# A helical minibinder against a dienelactone hydrolase

The starting design was a 69-residue minibinder built from two helices and a connecting loop, set against a dienelactone hydrolase from Alphaproteobacteria. Its second helix supplied most of the interface, with the first helix and the loop lending support along one side. All structures and binding effects described here came from computational prediction, and none was measured at the bench.

Target sequence: MQSQDLTVVHDGTALTGRLIWDETRTGRRPGVLVIHEATGLGEHAIERAERIVREFGYVAYAMDEFGETPADMDAILGWIGKLLGDPAELHGRLAAALRGLAEQPMVDPDRLAAVGHCFGGTSAIELAGTGADLKAVVGFHAGLQGTGSTDAGAIRGKLLICNGAQDPFVTPEILQAFSNEMIAGGVDWQMNLYGRARHSFTNRDADALGSEAYGYDADADRRSWEAMRALFLDVLG

Starting binder: SKEEAKEELEKALKLFEDFSDFMKDYLKNNPFGDDDSGSSVDLLLLIIIHDVMFEMLVKLYLEYKKEEE

Folding the sequences together gives this model.
Amino acid sequence: MQSQDLTVVHDGTALTGRLIWDETRTGRRPGVLVIHEATGLGEHAIERAERIVREFGYVAYAMDEFGETPADMDAILGWIGKLLGDPAELHGRLAAALRGLAEQPMVDPDRLAAVGHCFGGTSAIELAGTGADLKAVVGFHAGLQGTGSTDAGAIRGKLLICNGAQDPFVTPEILQAFSNEMIAGGVDWQMNLYGRARHSFTNRDADALGSEAYGYDADADRRSWEAMRALFLDVLG
Amino acid sequence: SKEEAKEELEKALKLFEDFSDFMKDYLKNNPFGDDDSGSSVDLLLLIIIHDVMFEMLVKLYLEYKKEEE
Repeated sequence: MQSQDLTVVHDGTALTGRLIWDETRTGRRPGVLVIHEATGLGEHAIERAERIVREFGYVAYAMDEFGETPADMDAILGWIGKLLGDPAELHGRLAAALRGLAEQPMVDPDRLAAVGHCFGGTSAIELAGTGADLKAVVGFHAGLQGTGSTDAGAIRGKLLICNGAQDPFVTPEILQAFSNEMIAGGVDWQMNLYGRARHSFTNRDADALGSEAYGYDADADRRSWEAMRALFLDVLG
Repeated sequence: SKEEAKEELEKALKLFEDFSDFMKDYLKNNPFGDDDSGSSVDLLLLIIIHDVMFEMLVKLYLEYKKEEE
């Protein structure tokens, strides 16, 4: 397994992520954009990207949405506010990363997917809503309330949302609104609600504190990955 | 000191729990996001702030536990 930094440029800004692939494989393979959580590109996103390469033999790109590693909470919230307050900037950064992945010599540009966790899941859905040519879009414990600046009717591939049923940010009303939007857009979508899981159920560190809202759930983590596997095999091969 | 670090952690935990209670109440009163300008972005920002607070708190807690050893 090989990895290297890959820099893409959006509007003069360099965004350097991690490209990961299996160098023993030949030919063009599906490419998967992996979008980090609100705290920036870190170990969780890279580990999930490495696992995609190991288990599927695809090429993975763990992008850097911010262009830097935020130093503290003020910096993190500044980036979140900037990107959500300027959807064109958010979408432009995501599109630049997807293009950078698609241009790699070992990547088949007709078989692309995006996955993300938390804010990264929201970003994956946002990218799909711009009409990007994605065969699969997967969100893990994603915020479902988007920026309001995209069109569900523009979503091309299949959308899979894996959320915890005990996640307080996934209320019945939020679920119904998301469902109505996806139906109105004619989206091929599926949602899995894991009955005992909370927010951040894929993050092993989430159990460090006794939170009603957050916690690792090994069963939900495994089942959501298996659901993504089934989708990937269906639409990417 | 360890006692001061523990005190800071417990204070941060209380603030997080208070914000969590606020978010519970906010969602009950705004189950679709506030339709006062359709600010689904406002709800999304609050959710992300809560998530970031939790992640930073987890890091603080794990660092404190390392120093206990």

Each variant was made from, and compared with, the best design up to that point, called the template.

## The body of the second helix

The first variant combined L44M and F54A. Binder L44 had nestled among the target's L84, T122, Q145 and G146, while F54 lay against A206, L209, S211 and Y214. The pair was predicted to be severely damaging, and the binder could no longer be placed reliably. Stripping away the aromatic ring was a plausible cause, though the methionine may have contributed.

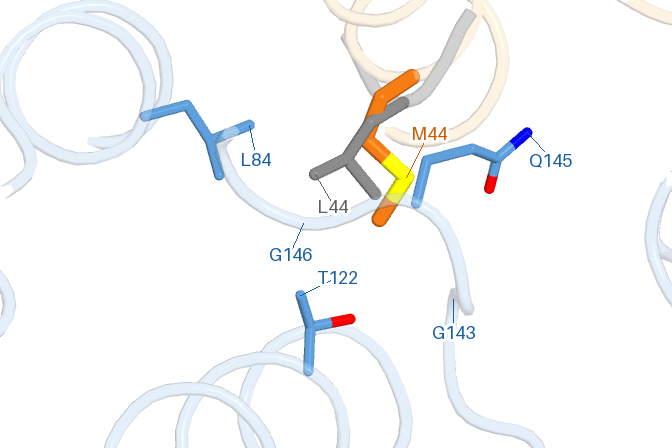
L44M beside target L84, T122, Q145 and G146, with the old side chain gray, the new one orange and target residues blue. Each close-up shows one of several predicted models, with close polar atoms joined by dashes; some don't hold up in repeat predictions, and the text doesn't count them.

V52A shortened a binder side chain that touched target M73, I76 and L77. Predicted affinity increased, and this became the template. Alanine kept only the M73 contact, but elsewhere binder L44 reached target G143, L45 reached I80, and D51 formed a hydrogen bond to H199, while F32 left A177. The smaller residue probably let the helix settle more comfortably.

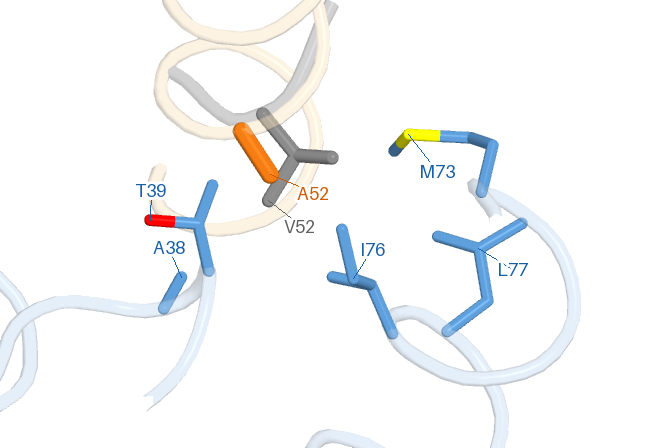
V52A with target M73, I76 and L77.

Next came M53W with F54A. Binder M53 had rested on target M73, and F54 on the patch around L209 and Y214. The modelled interface deteriorated sharply, leaving no dependable binding arrangement. F54A was common to both collapses so far, which suggested that the ring mattered, although it was never changed alone.

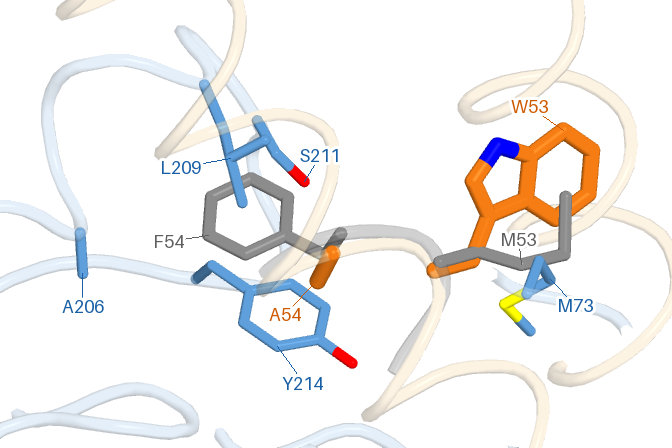
M53W and F54A with target M73, A206, L209, S211 and Y214.

## The loop and the start of the second helix

P31G replaced a proline in the binder's loop that leaned on target E173. The change was predicted to be neutral and was not kept. Glycine only grazed E173 and I174, so the proline's packing apparently contributed little.

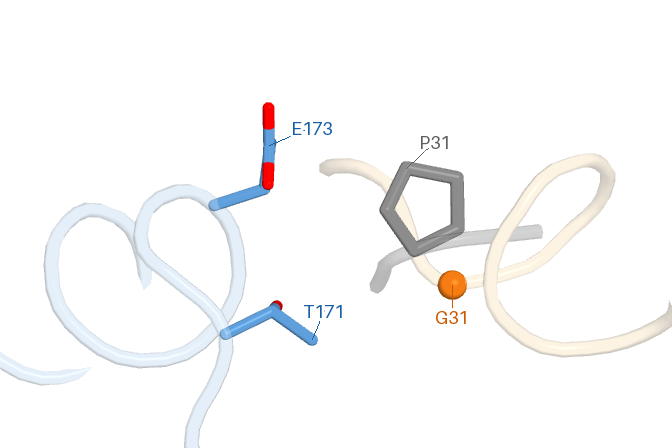
P31G near target T171 and E173.

F32G and I49V were made together, removing a loop ring that touched target E173 and trimming a helix side chain that touched L77. This was predicted to be advantageous, and both changes entered the template. V49 retained L77, G32 merely brushed E173 and I174, and binder P31 gained a backbone hydrogen bond to target T171. A more flexible loop may have allowed that bond, but the benefit could not be assigned to either change.

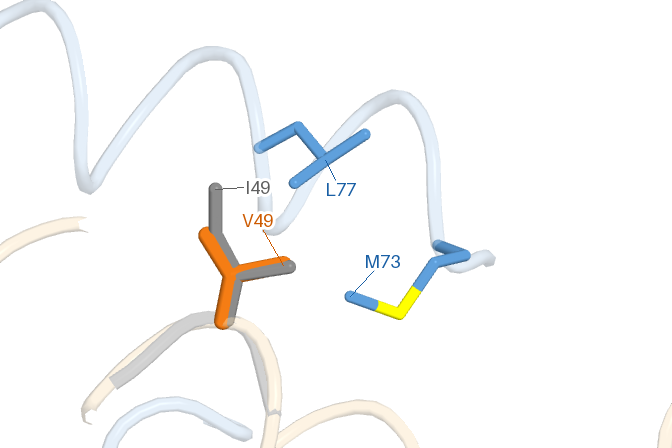
I49V with target M73 and L77.

## Around the target's Y214 and E37

The next variant carried H50M and E55N. Binder H50 had lain against target F169 and Y214, hydrogen bonding to the tyrosine through both backbone and side-chain interactions. E55 had hydrogen bonded to target T39, close to the like charge of E37. Predicted affinity decreased steeply. N55 found a hydrogen bond to E37, and M50 still touched both aromatic rings, but the bonds from position 50 to Y214 were gone. Their loss may have outweighed any relief of charge repulsion.

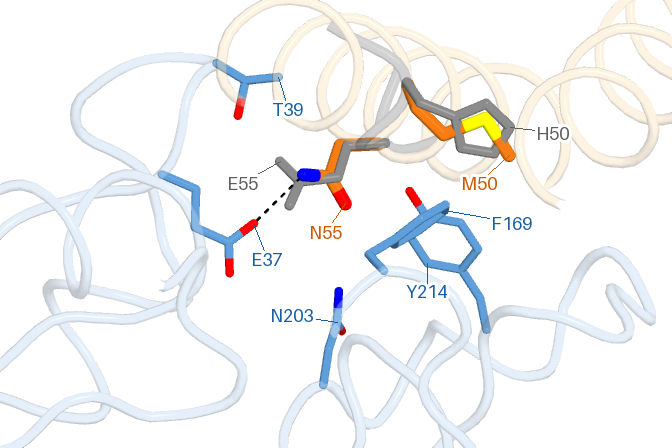
H50M and E55N with target E37, T39, F169 and Y214.

D51R reversed a charge in the middle of the site. The binder's aspartate had sat near target E37, touched C118, H199 and Y214, and made a hydrogen bond to S200 and a backbone one to Y214. The change was predicted to be strongly deleterious. Arginine gained a salt bridge with target D167 but gave up the S200 bond, and binder L43 and L44 lost contact with Q145 and T122, respectively. Accommodating so long a side chain may have disturbed the seating of the helix.

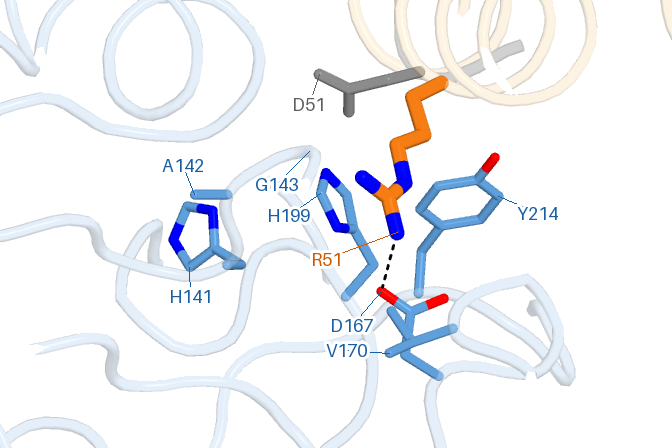
D51R with target D167, H199 and Y214.

## The flanks of the site

L27K and L62H replaced two binder leucines, one against target F169 and the other against A208. Together they were predicted to diminish binding greatly, and no trustworthy complex emerged. Putting a charge where leucine had covered an aromatic surface was a likely penalty, though the histidine's share remained unknown.

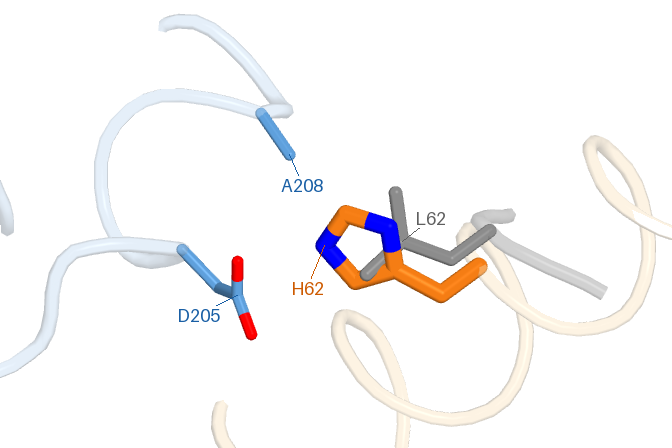
L62H near target D205 and A208.

## Back to the polar centre

D51E lengthened the binder's acidic side chain beside target C118, H199 and S200. It was predicted to be tolerated, with no clear gain, so aspartate stayed. Glutamate kept the C118 contact and the backbone bond to Y214 but lost H199 and S200, while binder E55 and K59 made new hydrogen bonds to target T39. The S200 bond thus seemed dispensable, suggesting that arginine's difficulty had been its greater size or opposite charge.

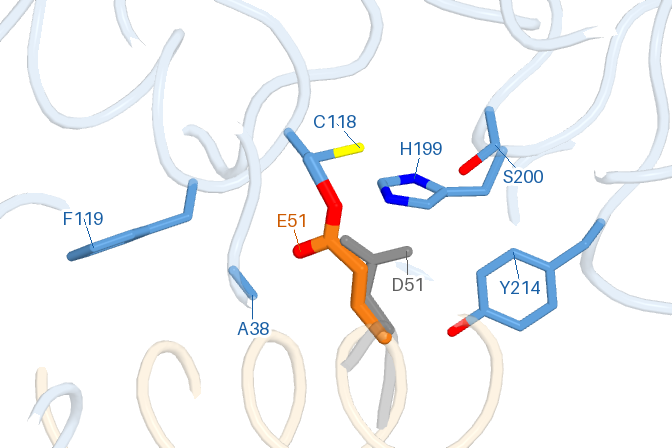
D51E with target C118, H199, S200 and Y214.

H50I, made alone, exchanged the binder histidine that engaged target F169 and Y214 for a branched hydrocarbon. It was predicted to be highly damaging, and the binder had no well-defined position. This isolated the importance of H50, whose flat ring probably suited its aromatic neighbours while offering a hydrogen bond that neither isoleucine nor methionine could supply.

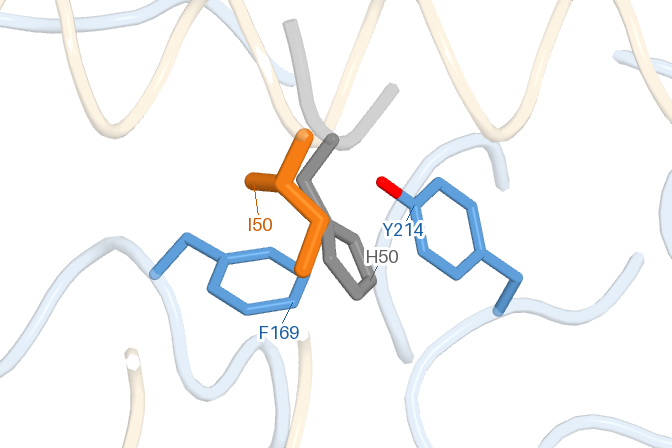
H50I with target F169 and Y214.

P31E was then paired with D51G. Binder P31 had touched target E173 and bonded through its backbone to T171, while D51 had occupied the site by C118, H199 and S200. The modelled interface deteriorated drastically, beyond the point where contacts could be read. Glycine could have emptied that site and loosened the helix, and the new glutamate could have been repelled by E173.

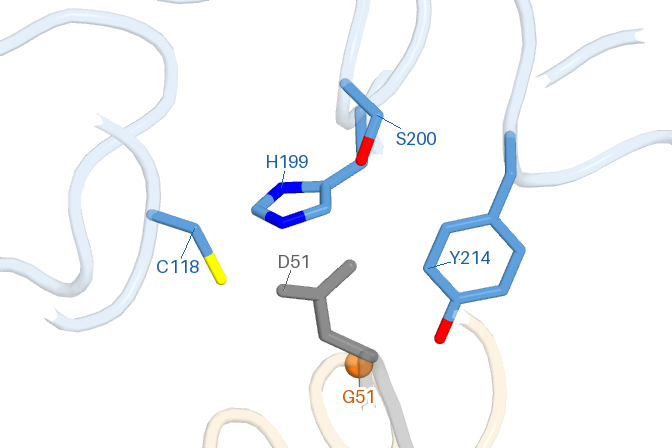
D51G with target C118, H199, S200 and Y214.

## Along the second helix and at its ends

V41R and E55L changed a binder valine that touched target T147 and the glutamate beside target E37 and T39. The combination was predicted to boost binding and was carried forward. R41 now lay against target L84, L55 stayed in contact with E37 and T39, and binder M56 picked up M73. Leucine gave up a hydrogen bond but removed a like-charge pairing, and arginine's long stem could cover a hydrophobic neighbour. Either or both might have helped.

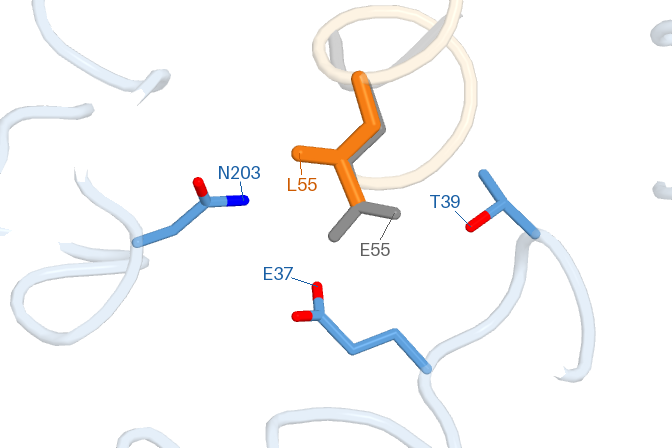
E55L with target E37, T39 and N203.

L62N put a small polar residue where the binder's leucine had met target D205 and A208. Predicted affinity was essentially unchanged, and the template stood. Asparagine only skimmed D205, so this peripheral packing seemed to matter little. That shifted suspicion for the earlier L27K and L62H result toward the lysine, without clearing the histidine.

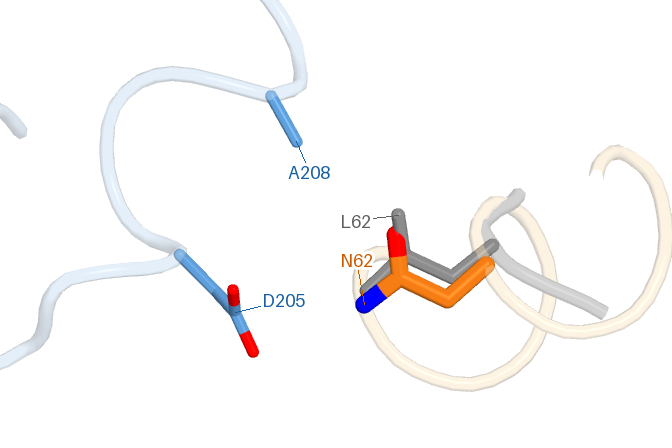
L62N near target D205 and A208.

L43N and A52M altered binder residues that touched target I174 and M73, respectively. They were predicted to be very deleterious, and the model could not settle on a complex. Crowding by methionine would fit the earlier gain from shrinking position 52, but the loss of leucine at 43 could also have counted.

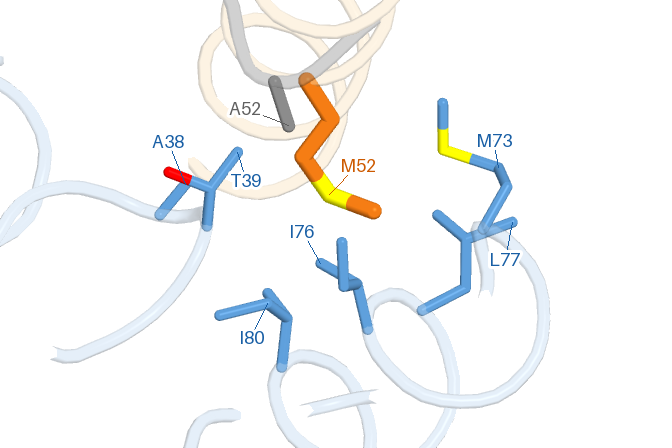
A52M with target M73, I76, L77 and I80.

S40N came with H50N. Binder S40 had only a glancing contact with target Q145, whereas H50 held F169 and Y214. Predicted affinity decreased dramatically, again without a credible docking. Although S40N was not separated out, the result suggested that hydrogen-bonding ability alone could not stand in for the histidine ring.

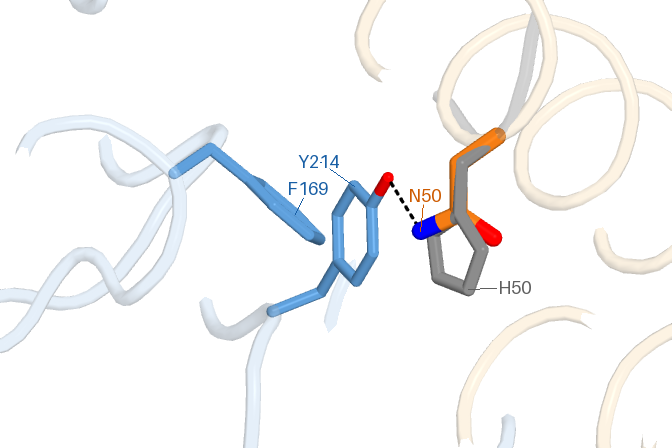
H50N with target F169 and Y214.

S37V and Y61K acted at opposite ends of the second helix, where binder S37 had been marginally close to target G148 and Y61 had covered A208 and L209. The modelled interface improved, and both changes joined the template. K61 kept the L209 contact and hydrogen bonded to the backbone of A208, while V37 only brushed T147 and G148. Binder L13 also reached target L209 and V58 reached A208, although D51 lost its S200 bond. Lysine offered the more visible explanation, with a nonpolar stem and a bonding tip, but was not tested alone.

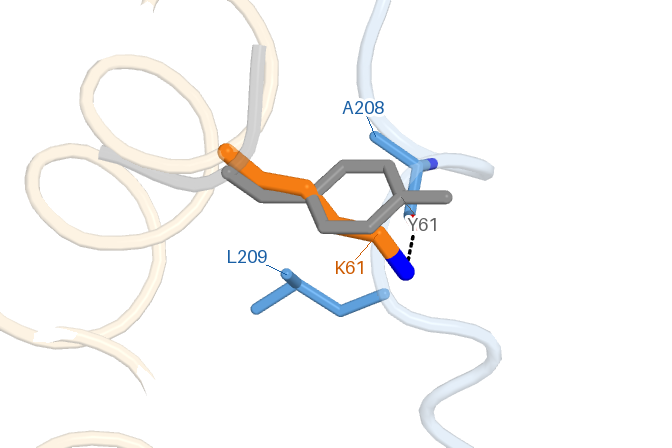
Y61K with target A208 and L209.

R41E and L43Q changed the binder arginine lying on target L84 and a leucine that lightly touched Q145 and I174. The pair was predicted to diminish binding and was not adopted. Q43 gained a hydrogen bond to Q145, but E41 left L84 and scarcely reached T147. Binder L45 also lost target I80, and A52 and M56 lost M73, while V49 gained I80. The new bond apparently did not repay the lost hydrophobic packing.

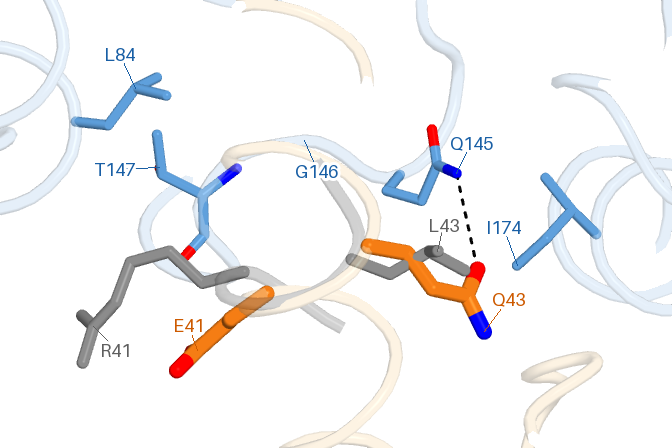
R41E and L43Q with target L84, Q145, T147 and I174.

## The resulting interface

The best design was the template completed by S37V and Y61K, which also carried F32G, V41R, I49V, V52A and E55L. It was predicted to bind far better than the start, with a confidently modelled interface.

Final binder: SKEEAKEELEKALKLFEDFSDFMKDYLKNNPGGDDDVGSSRDLLLLIIVHDAMFLMLVKLKLEYKKEEE

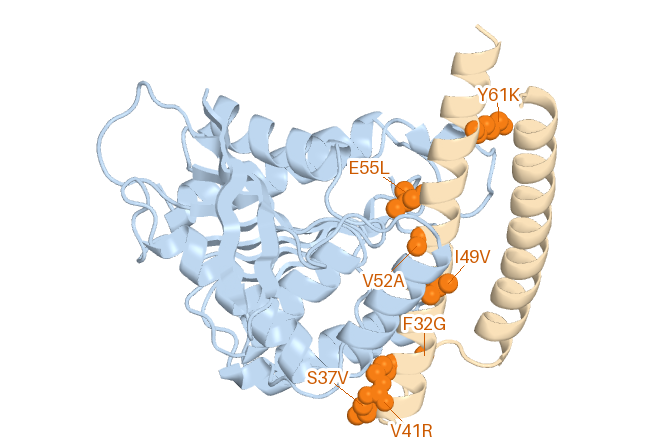
The final complex, with the target pale blue, the binder pale orange and side chains that differ from the start as orange spheres.

The predictions favored a largely hydrophobic helix with a polar centre. The clearest requirement was histidine at binder position 50, against target F169 and Y214. Position 51 accepted either acidic residue, and position 52 did best with a small one facing target M73. Around this centre, the best design kept binder L44, L45, I48 and V49 along the target's L77, I80 and L84, with L27 on F169 and F54 against L209 and Y214, though none was tested alone.

On the evidence of paired changes, the predictions also favored leucine at binder position 55 beside target E37, and long side chains at 41 and 61 whose stems covered target L84 and L209. Binder positions 31 and 62 each tolerated a smaller residue. The changes to avoid were replacing H50 and putting arginine at 51 and, less certainly, removing the F54 ring, enlarging 52 or charging 27. A new salt bridge or hydrogen bond was no assurance of better predicted binding when packing elsewhere suffered.